Mutating a nanobody against a Listeria grayi ABM domain protein

The target is an ABM domain-containing protein from Listeria grayi: MIFIQARLTVKTEKIDTFVEKAQSLIAASTAETGNVRYELVKAVDQPNVFYMLEQWQDAAAVASHNESAHFKGFSEQSAILLEANPEITLLQPLKEGNN

The starting binder is this nanobody, numbered sequentially along its chain: QVQLVESGGGLVQAGDSLRLSCAASGRIFFPGSMGWFRQALGKEREFVAVINWLEDRTYYTDSVKGRFTISRDNAKNTVYLQMNSLKPEDTAVYYCARSYNPLATPDNFGSAVDYWGQGTQVTVSS

Predicted starting complex, target first:
């Protein structure tokens, strides 16, 4: 189980376009076999800051997502939409303790 | 869209050290796993080392284990290859590579490379 948080700082004048394109990305990404979660959330105190919250079954699922046409298409448009590269955090569940 | 630029190559003597750098430029949407391949004259390109993105785990081809160390600086989008105890058989063009697989291993790194550098020459004289 792999968790990804992508912090996206959007150009203020591009927010509506960004949300529209992100909705298409979300729809395609949630249809992928290994996807558990793909959700866009907004920072309450920073109107141009968004997070994509992702959960994937394994690394093969993440690799397939990164190779997909919908992800590559969105990534190509991000130069126009974003102020900077995404800040991406990868997380894994803590190992369950032995009894 | 992403460009990988290697530096730090050169001519050295057997037993010397070199540090290769590979800087990634352009809009980097997903960092990926990064690593190095090399190609000696008249030979096919071969895997040298990879550092995967998810766990920062490193892997090396057998002939460089204990002598080479791969590392990266995510703030600079740069990967390094510290090459110690160089041998004439290490002479090659060294290529930086980036893979879309966040858990690259030696067996799957090359097939998942989406960006290649132009290469830097390392020559080790006896």
């Amino acid at each position: 189980m792999i968790f990804i948080q992508a912090r996206l700082t959007v150009k203020t004048e591009k927010i509506d376009t960004f949300v529209e394109k992100a909705q298409s990305l979300i729809a395609a990404s949630t249809a992928e076999t290994g996807n558990v979660r793909y959700e866009l959330v907004k920072a309450v105190d920073q109107p141009n800051v968004f997070y994509m919250l992702e959960q994937w079954q394994d690394a093969a699922a993440v690799a397939s997502h990164n190779e997909s046409a919908h992800f590559k298409g969105f990534s190509e448009q991000s130069a126009i939409l974003l102020e900077a590269n995404p800040e991406i955090t990868l997380l894994q569940p803590l190992k369950e303790g032995n009894n | 869209q992403v460009q990988l630029v290697e530096s730090g190559g050169g001519l050295v003597q057997a037993g010397d050290s070199l540090r290769l750098s590979c800087a990634a430029s352009g809009r980097i949407f997903f960092p990926g796993s990064m690593g190095w391949f090399r190609q000696a004259l008249g030979k096919e390109r071969e895997f040298v080392a990879v550092i995967n993105w998810l766990e920062d785990r490193t892997y090396y081809t057998d002939s460089v284990k204990g002598r080479f160390t791969i590392s990266r600086d995510n703030a600079k989008n740069t990967v390094y290859l510290q090459m110690n105890s160089l041998k004439p058989e290490d002479t090659a063009v060294y290529y930086c590579a980036r893979s879309y697989n966040p858990l690259a291993t030696p067996d799957n790194f090359g097939s998942a490379v989406d960006y290649w550098g132009q290469g830097t020459q390392v020559t080790v004289s006896s």

Every structure and every effect on binding below is a computed prediction, not a measurement.

What verdict would you give the binder mutations p.Ile28Arg and p.Phe29Val, both in the CDR1 loop? Unfavourable: predicted binding drops below that of the starting design. Phe29 originally nestles among the target's Phe71, Phe74, Ser75, Ser78, Leu82 and Pro86, while the backbone of Ile28 hydrogen-bonds to target Asn85. The variant cannot be placed reliably. Valine probably fills this largely hydrophobic patch poorly, though the new arginine may share the blame.

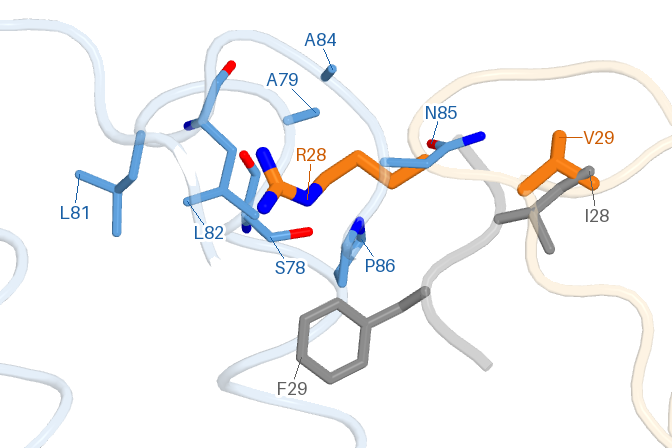
The p.Ile28Arg and p.Phe29Val variant on the earlier pose near target Leu82, Asn85 and Pro86, with old side chains gray, new ones orange and target residues blue. Dashes in these pictures mark polar contacts in a single prediction; the discussion ignores those that don't recur across predictions.

Does combining p.Ile28Thr with p.Phe30Tyr sacrifice binding strength? Yes, predicted strength is lost, and the starting design stays. The binder's Phe30 rests against target Asn66 and Phe71 beforehand, but no dependable pose emerges afterwards. Both mutations add a hydroxyl to a nonpolar part of CDR1, which could be costly if it is buried without a partner.

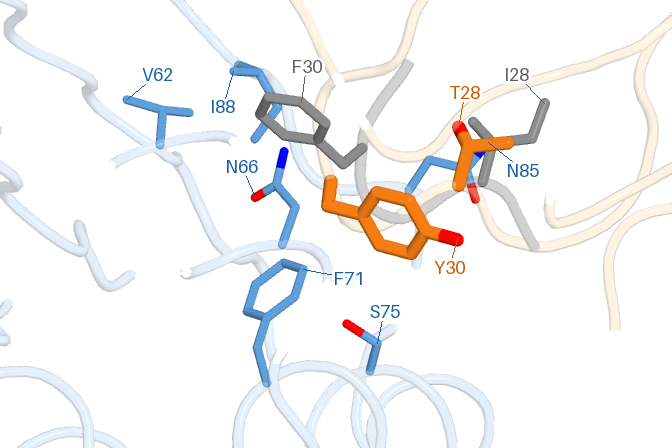
A view of p.Ile28Thr and p.Phe30Tyr with target Asn66, Phe71 and Asn85.

Does a variant with p.Phe30Asn and p.Pro31Ile retain, exceed or fall short of the starting design's binding? It is predicted to retain it, and is not adopted. Asn30 gives up the old ring's contacts and only grazes target Ile88. Ile31 keeps proline's contact with Ile88, takes over target Asn66 and Phe71, and makes a backbone hydrogen bond to Asn66. One position seems to compensate for its neighbour.

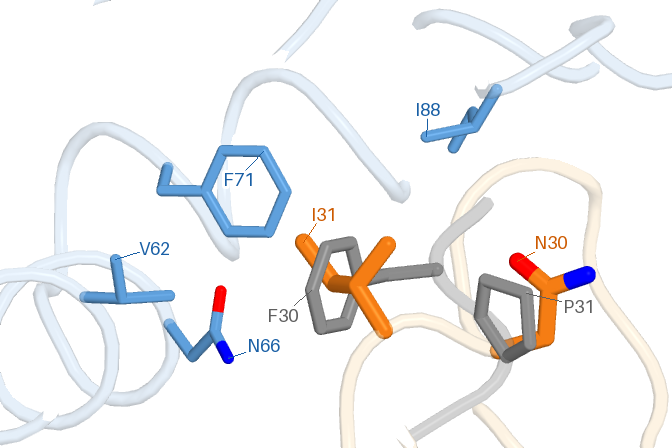
Here p.Phe30Asn and p.Pro31Ile appear with target Asn66, Phe71 and Ile88.

Can you tell whether p.Tyr100Ser with p.Leu103Arg, in CDR3, improves or worsens binding? The pair worsens predicted binding. In the starting binder, Tyr100 lies against target Asn66 and Glu67 and hydrogen-bonds to both, while Leu103 touches target Ala59. The variant's placement is uncertain. Losing the broad ring, or bringing a charge to a small nonpolar contact, could each account for the decline.

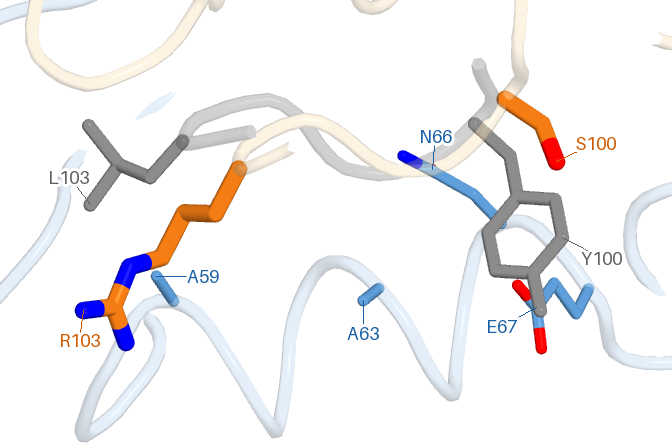
The p.Tyr100Ser and p.Leu103Arg sites with target Ala59, Asn66 and Glu67.

Is it true that p.Arg27Tyr and p.Pro31Phe would leave binding unaffected? No, modelled binding rises, making this the best design so far. The pose shifts. Where Arg27 touched target Ala79 and Ala84, Tyr27 settles among Leu8, Phe71, Phe74, Ser75, Ser78, Pro86 and Ile88, partly displacing the binder's Phe29. Phe31 extends proline's reach from target Ile88 to Ile4 and Phe71 and adds a backbone hydrogen bond to Asn66. The binder's Trp53 also reaches Ile4. Fuller coverage of this hydrophobic surface is a likely reason, but the credit belongs to the pair.

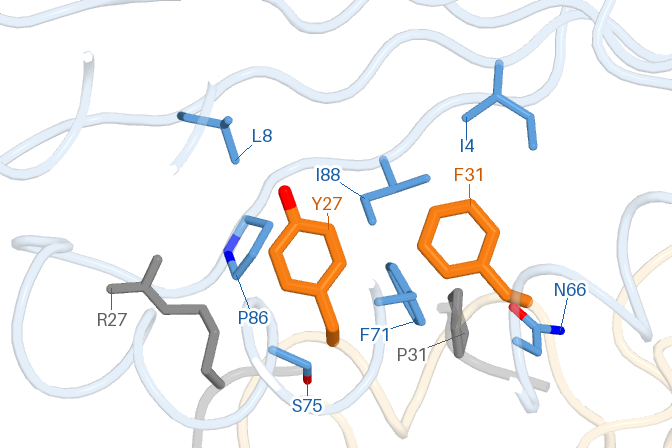
The old binder on the new pose, showing p.Arg27Tyr and p.Pro31Phe with target Ile4, Leu8, Phe71 and Ile88.

What is your verdict on adding p.Phe30Arg and p.Gly32Arg to that design? Very unfavourable: computed binding falls steeply. Before the change, the binder's Phe30 leans on target Ile88 and Gly32 just brushes target Asn66; afterwards there is no trustworthy pose. Two long, positive side chains flanking Phe31 may be hard to accommodate, particularly where glycine took up so little room.

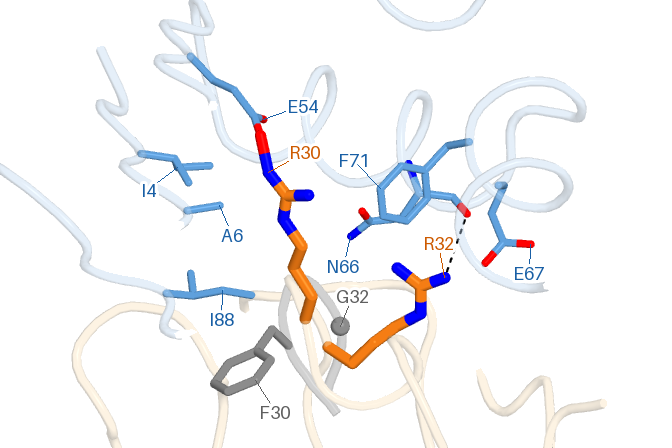
A close-up of p.Phe30Arg and p.Gly32Arg with target Glu54, Asn66 and Ile88.

Do p.Tyr27Arg and p.Phe31Leu give up binding strength? No, predicted strength is about the same, so Tyr27 and Phe31 stay. Arg27 lies along the target loop from Leu82 to Asn85, with hydrogen bonds to Ser78 and the Glu83 backbone, and Leu31 keeps only target Ile88. Meanwhile the binder's Phe29 picks up target Leu8, Phe71 and Ser75. The patch apparently accepts a ring from either position 27 or 29.

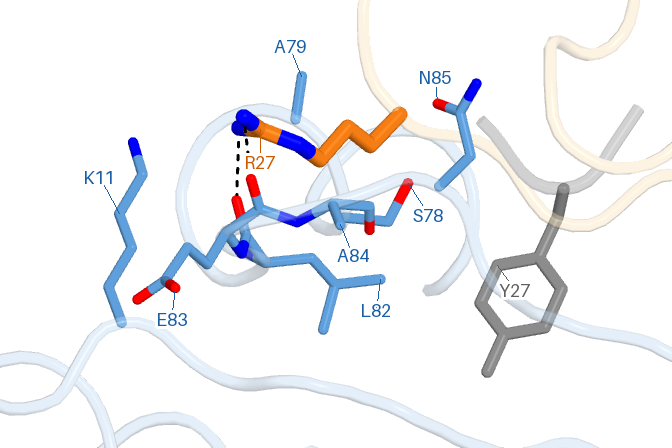
The old binder on the new pose, showing p.Tyr27Arg with target Ser78, Leu82 and Glu83.

With p.Tyr27Phe and p.Leu54Ile, does binding match, exceed or fall short of the best design so far? It is expected to match it, and neither mutation is kept. Phe27 touches the same target residues as tyrosine, suggesting that the hydroxyl matters little in this pose. In CDR2, Ile54 holds on to target Ala59 but loses Ile2 and Leu90, at no evident net cost.

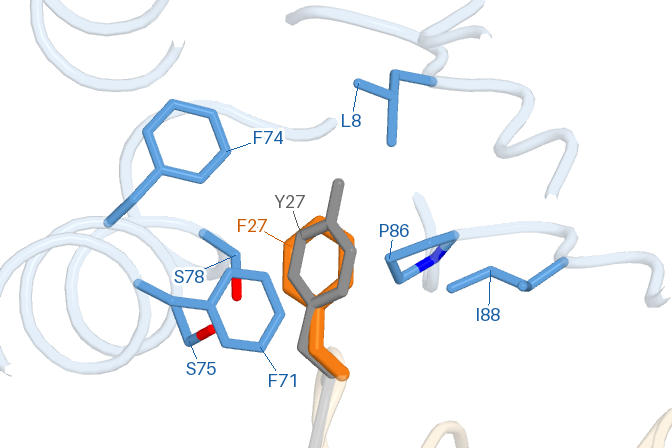
The p.Tyr27Phe site among target Leu8, Phe71, Phe74 and Pro86.

Would you say p.Phe31Tyr with p.Leu54Arg improves or worsens binding? It worsens it in the prediction. The binder's Phe31 had been against target Ile4, Phe71 and Ile88, and Leu54 against target Ile2, Ala59 and Leu90. The new contacts cannot be read with confidence, but both neighbourhoods are oily and would plausibly disfavour a hydroxyl or a charge.

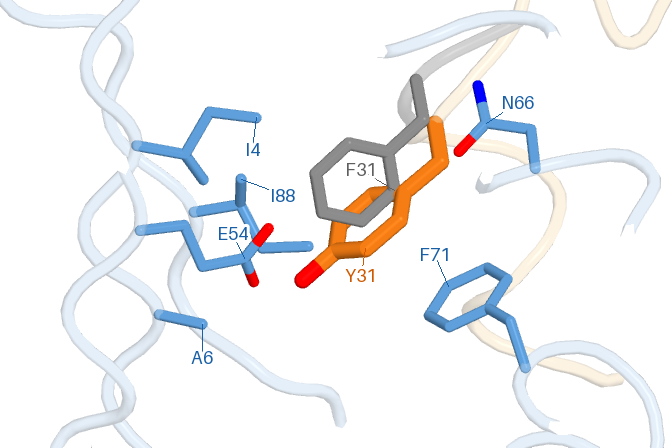
A view of p.Phe31Tyr with target Ile4, Phe71 and Ile88.

Would p.Gly26Asn and p.Ser111Asp leave binding as it is? No, predicted binding rises, and both are carried forward. Gly26 only skimmed target Asn85 and Pro86, whereas Asn26 hydrogen-bonds to the backbone of target Ser75. The binder's Tyr27 gains a hydrogen bond to target Ser78 while letting go of Phe71 and Phe74. The new polar links may help. Position 111, in CDR3, has no lasting target contact in either form, though an indirect contribution remains possible.

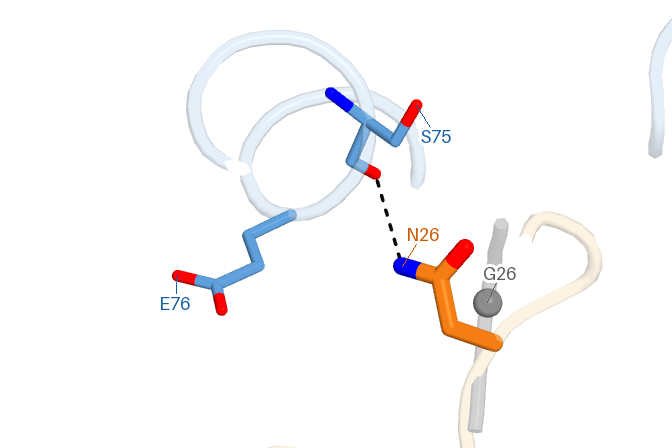
The old binder on the new pose, showing p.Gly26Asn with target Ser75 and Glu76.

How would you judge p.Tyr100Arg together with p.Asp114Ile? Strongly unfavourable: modelled binding goes far down. In the best design so far, Tyr100 covers target Ala63, Asn66 and Glu67, and Asp114 forms a salt bridge with target Lys72. This round removes both ring and acid and adds a positive charge that the lysine might repel. Without a credible pose, these remain candidate explanations.

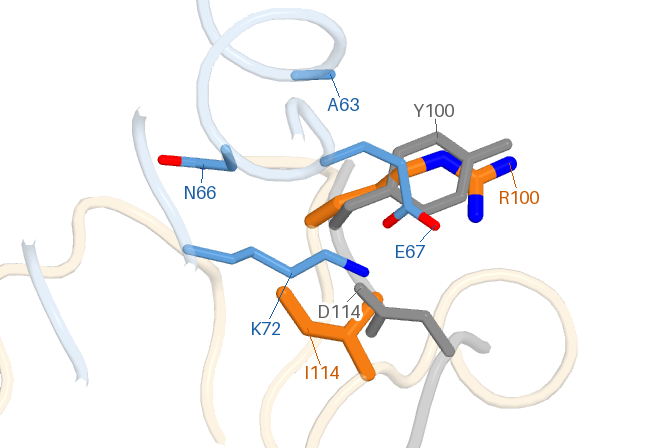
Here p.Tyr100Arg and p.Asp114Ile appear with target Asn66, Glu67 and Lys72.

Do p.Arg98Ala and p.Tyr100Met cost binding strength? Yes, the predicted loss is large. Ala98 makes no stable contact, but it removes a positive charge near target Lys72, which looks helpful on paper. Met100 keeps the backbone hydrogen bond to target Asn66 and touches Lys72, yet loses Ala63 and Glu67. The pose moves, breaking the binder's Asn26 bond to target Ser75 and parting Phe31 from target Phe71. Either original residue may help hold the loops in position.

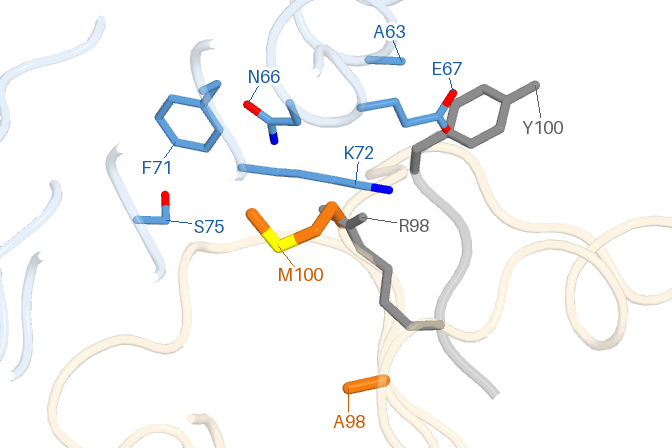
The p.Arg98Ala and p.Tyr100Met sites with target Asn66, Glu67 and Lys72.

Does the p.Ile28Glu and p.Pro102Ser variant equal, surpass or trail the best design so far? Its computed binding trails by a wide margin. The binder's Ile28 had rested on target Phe71, Lys72 and Ser75, and Pro102 on target Val62 and Ala63. No convincing arrangement replaces them. Making both contacts polar may weaken the packing, and losing proline may also loosen CDR3.

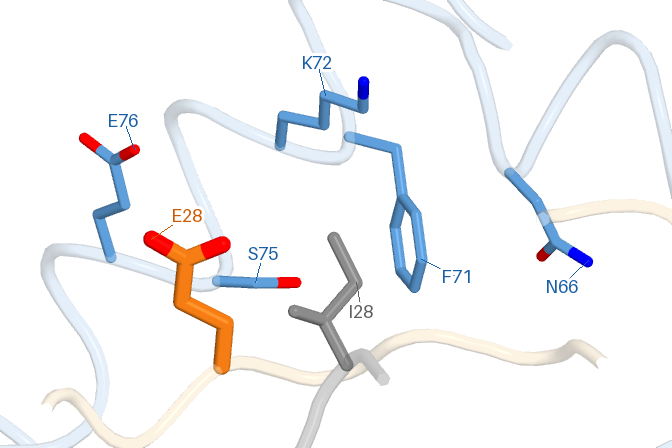
The variant on the earlier pose, showing p.Ile28Glu with target Phe71, Lys72 and Ser75.

Can you tell whether p.Asn26Asp plus p.Ile28Thr helps or hurts? It hurts predicted binding. Asp26 still touches target Ser75 but no longer bonds to its backbone, consistent with aspartate lacking asparagine's hydrogen-bond donor. Thr28 makes its own hydrogen bond to Ser75 and keeps target Phe71, but loses Lys72. The binder's Tyr27 also loses its bond to target Ser78, so the new link apparently does not repay the losses.

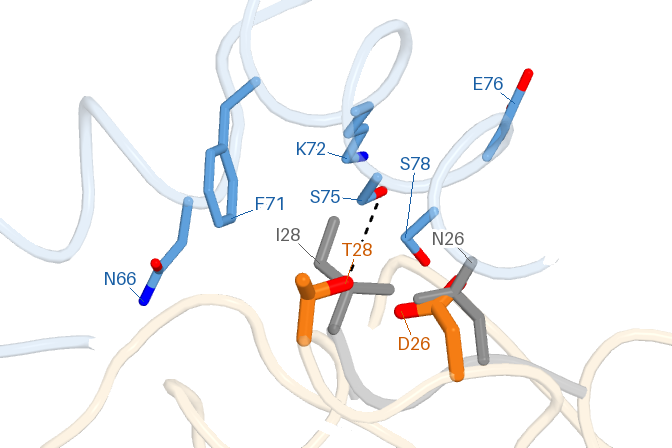
A close-up of p.Asn26Asp and p.Ile28Thr with target Phe71, Ser75 and Ser78.

Is it true that p.Tyr27Arg with p.Pro102Met would make no difference? No, binding is predicted to drop sharply. Tyr27 had contacted target Ser75, Ser78, Asn85 and Pro86, and Pro102 sat against target Val62 and Ala63; the variant's pose is unresolved. Because Arg27 was tolerated earlier, suspicion falls on losing the compact, rigid proline, although that earlier round involved a different background.

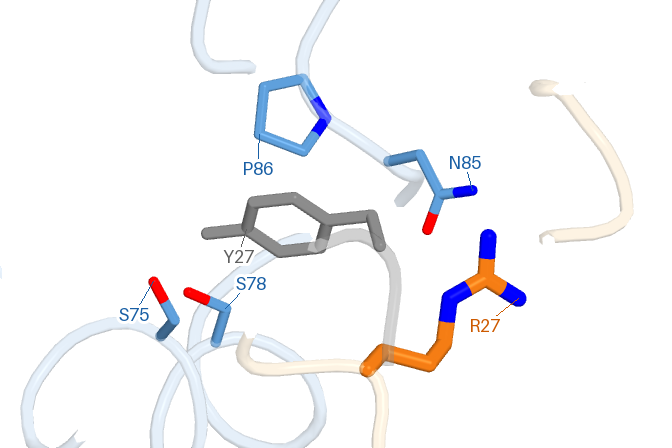
The variant on the earlier pose, showing p.Tyr27Arg with target Ser75, Ser78, Asn85 and Pro86.

What verdict would you give p.Met34Glu and p.Pro106Glu? Highly favourable: predicted binding climbs a long way, and both are kept. Neither position, in CDR1 and CDR3 respectively, touches the target consistently before or after. The pose does shift: the binder's Asn26 moves its hydrogen bond from the backbone of target Ser75 to that of Ala79, and Tyr27 gains target Leu82 while losing Pro86 and its bond to Ser78. Altered loop shape or charge could be responsible, but the contacts do not explain so large a gain.

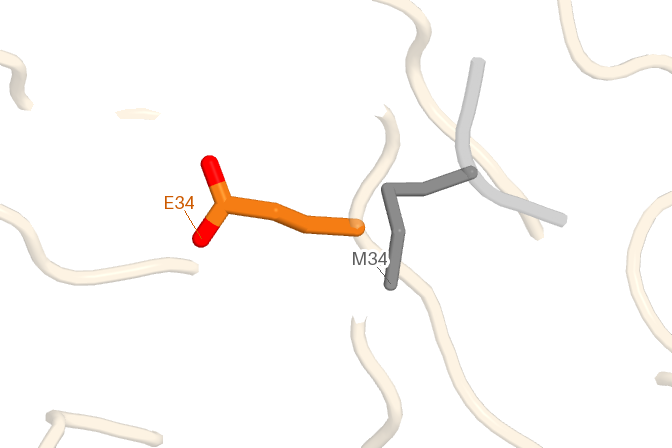
A close-up of p.Met34Glu, with no target residue near enough to be drawn.

Do p.Ile28Val and p.Tyr115Gln sacrifice binding strength? Yes, a great deal in the prediction, and both are discarded. Ile28 had rested on target Ser75; Val28 makes a backbone hydrogen bond there and touches Ser78 and Pro86 instead. In CDR3, Gln115 loses tyrosine's faint contact with target Ser75 and Glu76. The binder's Asn26 and Tyr27 come away from target Ala79 and Leu82, which may outweigh the contacts gained elsewhere. Which mutation drives this is unclear.

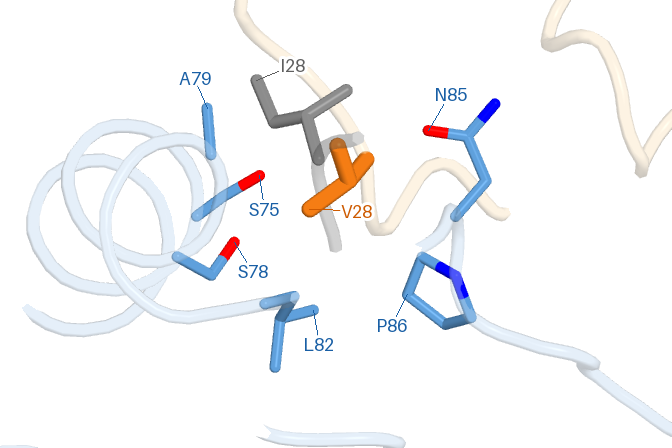
The p.Ile28Val site with target Ser75, Ser78 and Pro86.

The best design overall carries p.Gly26Asn, p.Arg27Tyr, p.Pro31Phe, p.Met34Glu, p.Pro106Glu and p.Ser111Asp, and is predicted to bind far better than the start. Its sequence is: QVQLVESGGGLVQAGDSLRLSCAASNYIFFFGSEGWFRQALGKEREFVAVINWLEDRTYYTDSVKGRFTISRDNAKNTVYLQMNSLKPEDTAVYYCARSYNPLATEDNFGDAVDYWGQGTQVTVSS

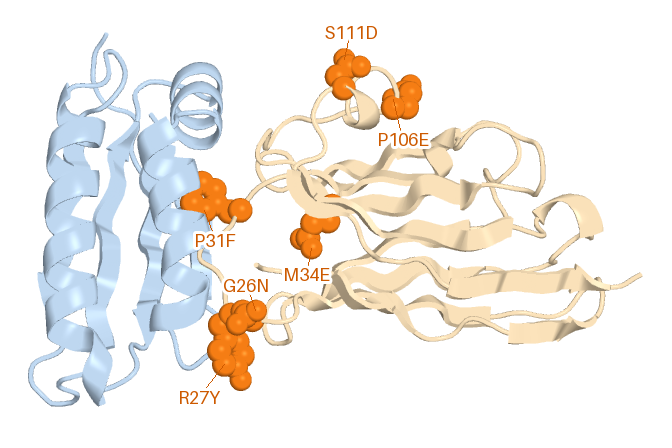
The whole final complex, with the target pale blue, the binder pale orange and side chains that differ from the start as orange spheres.

What does this target want from a binder? The predictions favour hydrophobic, especially aromatic, coverage of its strands and the adjoining helix. In the confidently modelled final interface, the binder's Phe29 sits among target Ala6, Leu8, Phe71, Phe74 and Ile88, and Phe31 covers target Ile4, Asn66, Phe71 and Ile88. The binder's Trp53 and Leu54 extend that surface to target Leu90. At the rim, the predictions favour a hydrogen-bond donor such as Asn26 facing the target backbone, with Tyr27 along the target's Leu82 to Asn85 loop. There is some latitude: the binder pairs Arg27 with Leu31 and Phe27 with Ile54 both hold level in an earlier design.

In CDR3, the predictions favour keeping the Tyr100 ring at target Asn66, rigid Pro102 at target Ala63, nonpolar Leu103 at target Ala59 and acidic Asp114 opposite target Lys72. Designs that add the binder's Asp111, Glu34 and Glu106 also fare better, with no direct contact by those residues to explain it. The changes to avoid are shrinking Phe29, crowding the hydrophobic contacts with charged groups, and replacing the binder's Ile28, Tyr100 or Pro102, since every round that alters one of those three lowers predicted binding. All the mutations come in pairs, so each single-position preference remains an inference.